The nanobody covers a patch of exposed strands and neighbouring loops on a DUF1573 domain-containing protein from Odoribacter. All structures and binding effects here come from computation, and none is measured.

Target: MYTLLIDELSSEYPATLETGKGRMNFKKTALDAGKLALNSEYEFNFEFENTGEEPVIITFVSSTCGCAKPEWSKKPILPHEKGVIKVRFHAEKYGNFVRSVFVQSTAQNFVEQLLLRGHVPFNHSNQ

Starting nanobody: EVQLVESGGGLVQAGGSLRLSCAASGRILRINVAGWFRQAPGKERTFVARIEWESGITYYADSVKGRFTISRDNAKNTVYLQMNSLKPEDTAIYYCAALIQDSDGEFGLYWGQGTQVTVSS

Computed backbone of the complex, before any changes:
Amino acid sequence: MYTLLIDELSSEYPATLETGKGRMNFKKTALDAGKLALNSEYEFNFEFENTGEEPVIITFVSSTCGCAKPEWSKKPILPHEKGVIKVRFHAEKYGNFVRSVFVQSTAQNFVEQLLLRGHVPFNHSNQ
Amino acid sequence: EVQLVESGGGLVQAGGSLRLSCAASGRILRINVAGWFRQAPGKERTFVARIEWESGITYYADSVKGRFTISRDNAKNTVYLQMNSLKPEDTAIYYCAALIQDSDGEFGLYWGQGTQVTVSS
């Protein structure tokens, strides 16, 4: 379905049209989750606005590990509309972490890199 | 370990053509998007072109539309930039970049070391 939407949109827009005219402007590109509990799930939001002149379609969002699962709207974000990249994080390992989330879109930016960092305390084997 | 290596840069007269290549090597599961950027002396690095790997959808900076063509060869994990009708203002170091999923399933944004393109009048 999403592949068909991307194909459908790209076939309707000539090669010279406008990926240079949409612009994702994130409110924050880094979030500090603070202290998290082991084996728990959390949801983090990266909010943005399309400050460009044309619609932005998010084509793919990925992360540096499977423990951070992004979710996003596949619909166009119109100029001056707001959007969000949601990240469901499963805290499966103790220690400090930094995870990158990479946002691929029709915006003039190449790939946006978002950072999620935090700490999972090691408690039960520390005697 | 994933690496990107550019080649094909050089000296060319205005109006001429060059073809840049960027080969990705290492433990690659797939490439999601690849692109070309350039940096003239004393200037910030700027976008030139990108291609979404699976769909083949391409995007170009206004300054190169109609003159440059990005393409890829999936079998060789290689992205190309065909540069035609070159102008002195195209003189820069050209970098490739790609969002790549390695064989462990992890994504990373990788950059090449750059290749010099010099266009003389």

Numbering runs sequentially along each chain, with no antibody scheme. At the start, CDR3 lies against target F60, F102 and F110, while binder R50 in CDR2 hydrogen bonds to the backbone of target S105, A107 and N109. Each variant is built on and compared with the best design so far, the parent sequence.

## Variant 1: E52D, E106T

Binder E52 (CDR2) grazes target T59 and Q104, and E106 (CDR3) rests on target T64. Carrying both mutations, the binder is predicted to bind far better, and it becomes the parent sequence.

D52 makes no lasting contact, and the new threonine still meets target T64. The pose shifts, bringing binder V33 and L99 onto target V111 and taking N32 off target F60. Shedding long acidic side chains may allow closer seating, but neither mutation is isolated.

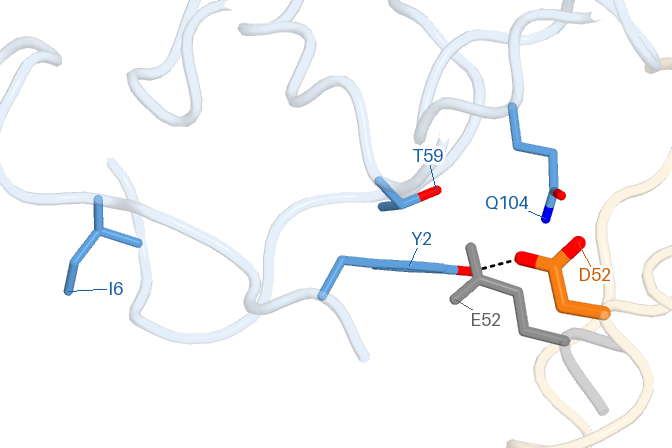
E52D near target T59 and Q104, with the old side chain gray, the new one orange and target residues blue. These views use one predicted model apiece and draw its polar contacts as dashes; only those that persist from model to model count as bonds in the text.

## Variant 2: I57S, L109T

Binder I57 (CDR2) touches target Y2, and L109 (CDR3) lies against target F102 and F110. Following these mutations, predicted binding is much weaker.

No reliable pose emerges. Both changes swap hydrocarbon for a small polar group, which probably serves the target's aromatic rings poorly.

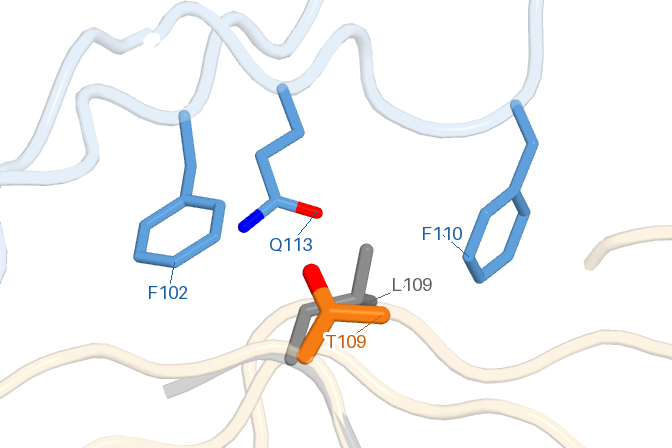
L109T overlaid on the parent pose, beside target F102 and F110.

## Variant 3: D52N, I57S

Binder D52 has no regular partner, while I57 contacts target Y2. The predicted effect of this pair on binding is negative.

N52 only brushes target Q104, and S57 loses Y2. In the shifted pose, binder R50 trades its bond to the target S105 backbone for one to target T106, and V33 leaves target V111. A pose survives with I57S here, suggesting that L109T contributes to the collapse in variant 2.

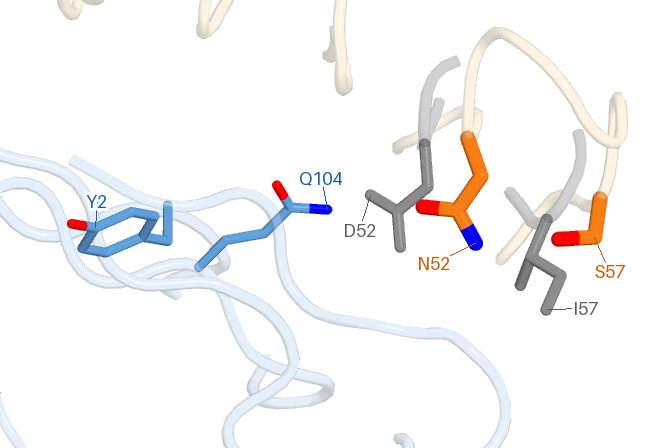
I57S and D52N with target Y2 and Q104.

## Variant 4: L99F, L109D

Both CDR3 leucines touch target F102, with L99 also reaching target Q104 and V111, and L109 reaching target F110. With these mutations, the binder is expected to bind far worse than the parent sequence.

The complex has no dependable pose. Burying aspartate against phenylalanines is likely costly, and the larger F99 may crowd the site.

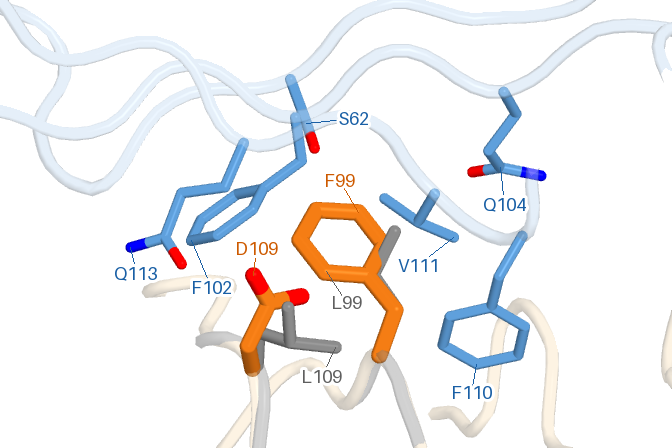
L99F and L109D overlaid on the parent pose, near target F102, F110 and V111.

## Variant 5: N32T, V33N

In CDR1, N32 hydrogen bonds to target Q104, and V33 nestles against target Q104, F110 and V111. After these mutations, modelled binding is much weaker.

T32 keeps the hydrogen bond, but N33 loses target F110 as the pose moves. A polar amide seems ill suited to this greasy spot.

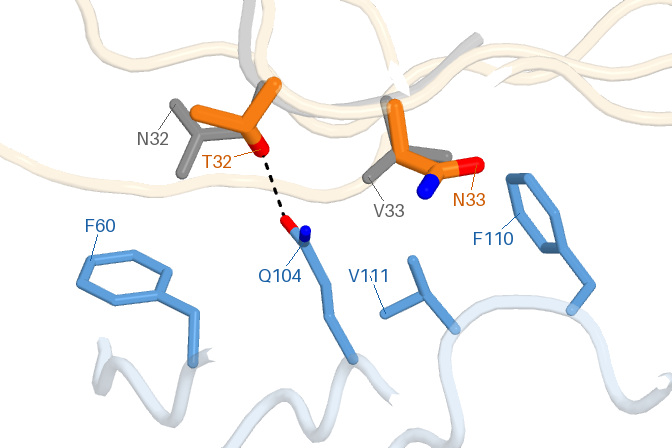
V33N and N32T with target F60, Q104, F110 and V111.

## Variant 6: N32R, F107S

Binder N32 bonds to target Q104, and F107 (CDR3) covers target F60, S62 and F102. The computed effect on binding is positive, and both mutations enter the parent sequence.

S107 hydrogen bonds to target S62 and pairs backbone to backbone with target S63. The pose adjusts, with binder R32 and Q101 on target F60 and binder T106 reaching target C65. Removing the ring plausibly lets CDR3 approach the strand while other side chains cover F60.

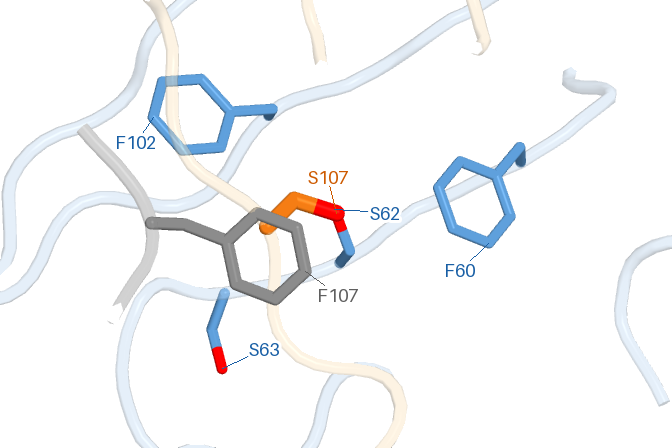
F107S with target F60, S62, S63 and F102.

## Variant 7: R30F, Y59R, L99V

Binder R30 (CDR1) has no stable contact, Y59 (CDR2) lies on target T19, G20, T106 and Q108, and L99 meets target F102 and V111. Carrying all three mutations, the binder is predicted to bind far worse.

No trustworthy pose remains to explain why. Valine may be too short to replace L99, but the other changes could equally be responsible.

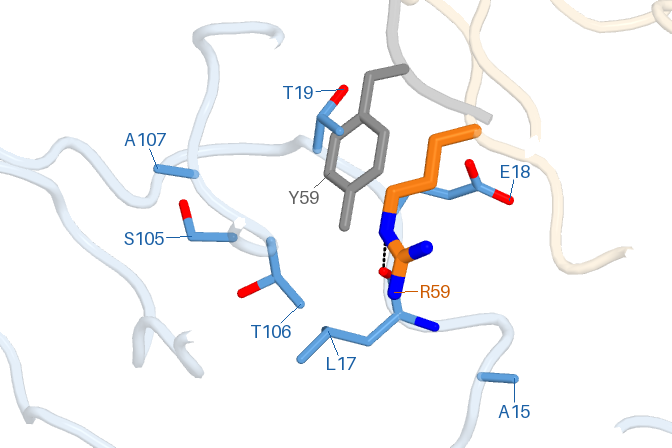
Y59R near target E18, T19 and T106.

## Variant 8: R32F, I100V, S107F

Binder R32 leans on target F60, I100 (CDR3) has no persistent partner, and S107 bonds to target S62 and S63. Following these mutations, the binder is expected to bind much more weakly.

F32 and F107 both touch target F60, and V100 remains unengaged. The serine's hydrogen bonds disappear, as do binder T106's contacts with target T64 and C65. This supports the idea that a ring at 107 holds CDR3 away.

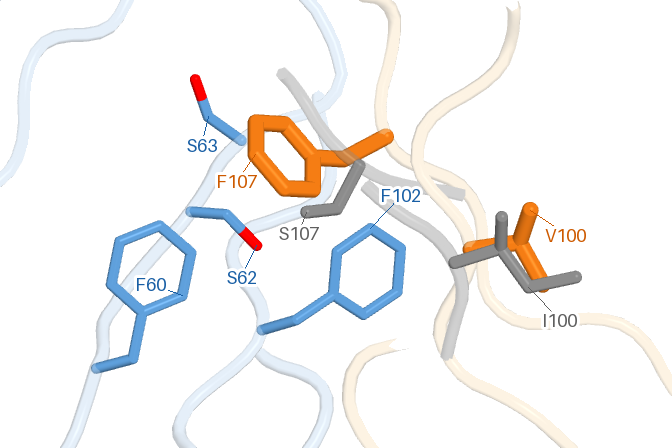
S107F and I100V with target F60, S62 and S63.

## Variant 9: L29F, A34M, Y59S

In CDR1, L29 makes no consistent contact and A34 skims target F110, while Y59 spreads across target T19, G20, T106 and Q108. The effect on predicted binding is positive, so all three mutations join the parent sequence.

F29 and M34 add no evident contacts. S59 hydrogen bonds to target T19, binder T58 pairs with the T19 backbone, I57 reaches target L17, and framework F47 meets target N109. The smaller serine probably lets CDR2 settle against this loop, though it is not tested alone.

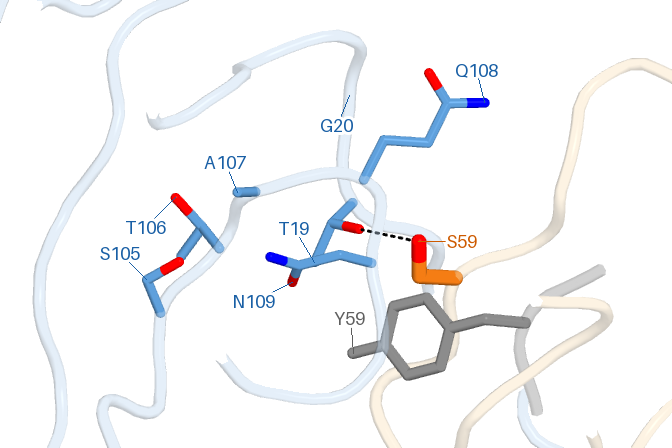
Y59S with target T19, G20, T106 and Q108.

## Variant 10: V33L, T106R

Binder V33 contacts target Q104, F110 and V111, and binder T106 sits on target T64 and C65. With both mutations, modelled binding is far worse than the parent's.

Both replacements keep those partners, although binder I57 loses target L17. The contacts do little to explain so large a drop.

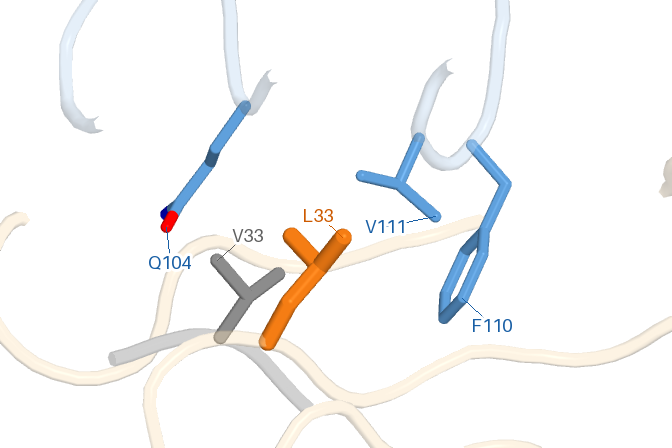
V33L with target Q104, F110 and V111.

## Variant 11: V33F, T58Y, Q101Y

Binder V33 fits against target Q104, F110 and V111, T58 (CDR2) pairs with the backbone of target L17 and T19, and Q101 (CDR3) touches target F60. After these mutations, computed binding is much weaker.

Y101 keeps F60, but F33 loses Q104 and Y58 detaches. The pose shifts, and binder R50 loses its bonds to target S105, A107 and N109. Added bulk may pry the surfaces apart.

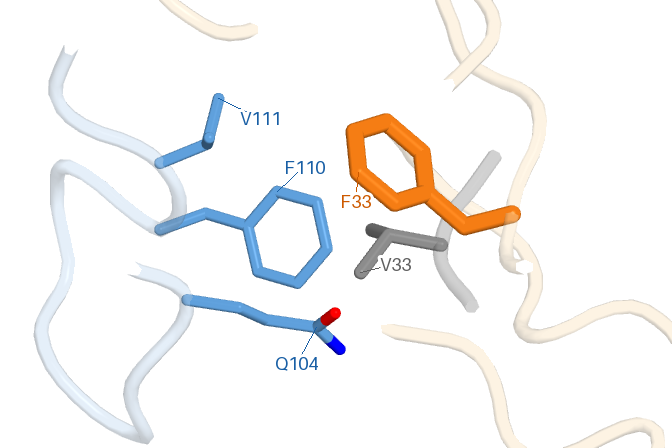
V33F with target Q104, F110 and V111.

## Variant 12: I57L, T58K, Q101Y

Binder I57 touches target L17, T58 bonds with target L17 and T19, and Q101 rests on target F60. The predicted effect is roughly neutral, and the parent sequence stays.

L57 extends to target E18 and T19, K58 preserves the backbone pairing, and Y101 stays on F60. Since Q101Y is tolerated here, V33F or T58Y more likely explains variant 11.

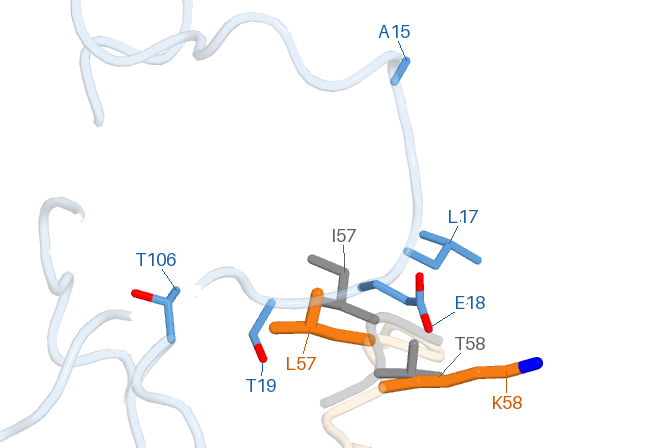
I57L and T58K with target L17, E18 and T19.

## Variant 13: R50L, D52T, L109S

Binder R50 bonds to the backbone of target S105, A107 and N109 and lies against target F110. D52 has no firm contact, and L109 meets target F102 and F110. Carrying these mutations, the binder is predicted to bind far worse.

No convincing pose is found. Leucine cannot replace arginine's hydrogen bonds, and serine offers little to the rings, so either loss could suffice.

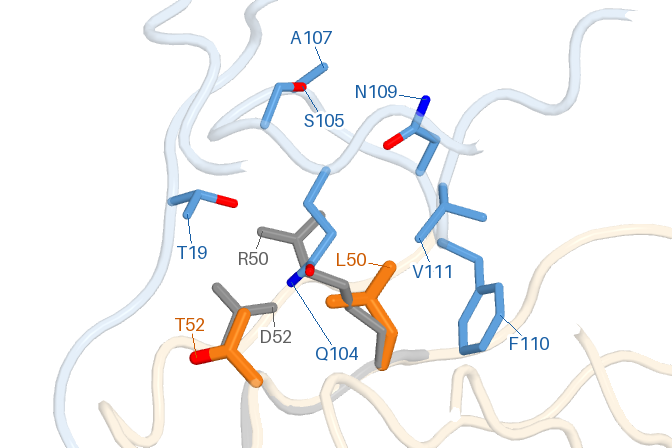
R50L and D52T overlaid on the parent pose, near target S105, A107, N109 and F110.

## Variant 14: R32K, Q101L

Both binder residues touch target F60, and R32 also hydrogen bonds to target Q104. Following these mutations, expected binding is about as strong as before, and the parent sequence stays.

Both replacements keep F60, while the Q104 bond goes. Covering the ring may matter more than that bond.

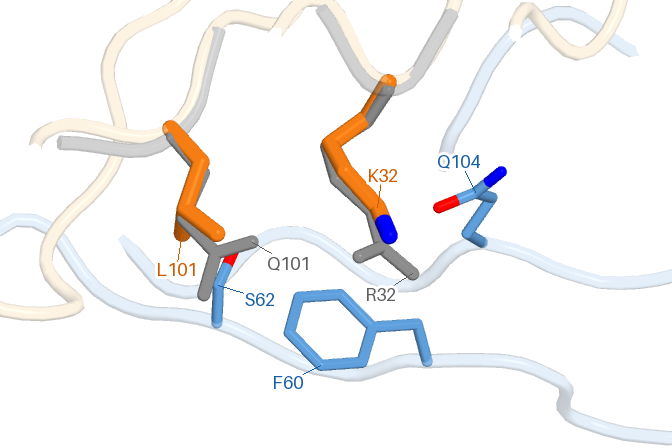
R32K and Q101L with target F60 and Q104.

## Variant 15: G35D, L109F

Binder G35 (CDR1) lightly touches target F110, and L109 contacts target F102 and F110. The computed effect on binding is strongly negative.

The pose becomes unreliable. Aspartate puts charge beside F110, and phenylalanine, though hydrophobic, may be too large.

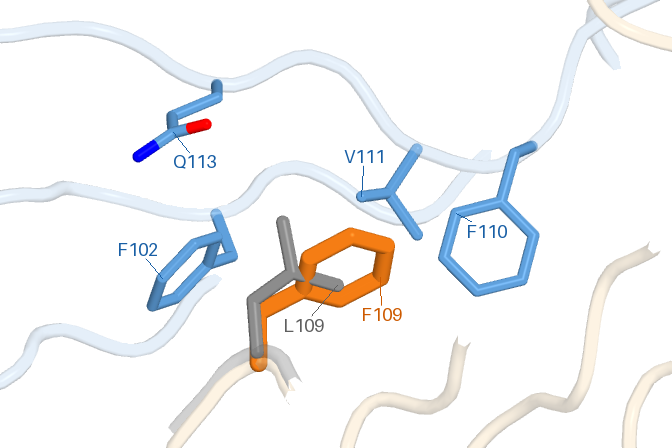
L109F overlaid on the parent pose, beside target F102 and F110.

## What the target wants

Variant 9 is the best overall, with a confident modelled interface and far better predicted binding than the start. It carries L29F, N32R, A34M, E52D, Y59S, E106T and F107S.

Final nanobody: EVQLVESGGGLVQAGGSLRLSCAASGRIFRIRVMGWFRQAPGKERTFVARIDWESGITSYADSVKGRFTISRDNAKNTVYLQMNSLKPEDTAIYYCAALIQDSDGTSGLYWGQGTQVTVSS

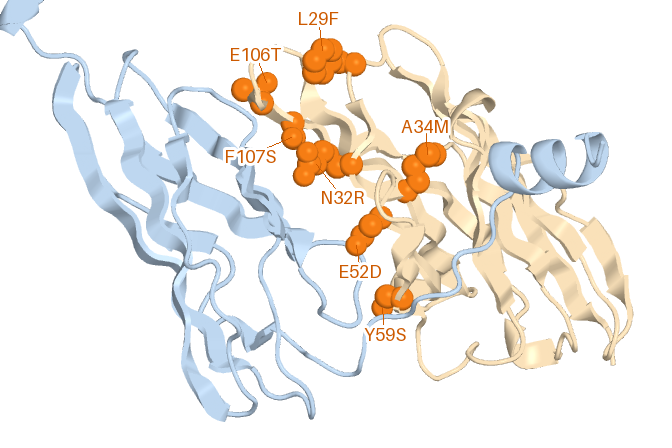
The final complex, with the target pale blue, the binder pale orange and side chains changed from the start as orange spheres.

The predictions favor a close hydrophobic fit around target F102 and F110, supplied by binder V33, L99 and L109 with F37, F47 and A97. Binder R50 anchors the adjacent loop backbone, and framework D62 and K65 form salt bridges with target K21 and E18.

At the edges, they favor small polar side chains at binder 59 and 107, which appear to allow backbone pairing with target T19 and S63. Around target F60 there is more latitude, with arginine or lysine at binder 32 and glutamine, leucine or tyrosine at 101.

They argue against charge or extra bulk in the aromatic core, and against a ring at binder 58 or 107. Every variant replacing V33, R50, L99 or L109 fares far worse in prediction, though always with other mutations alongside, so these individual preferences remain inferences.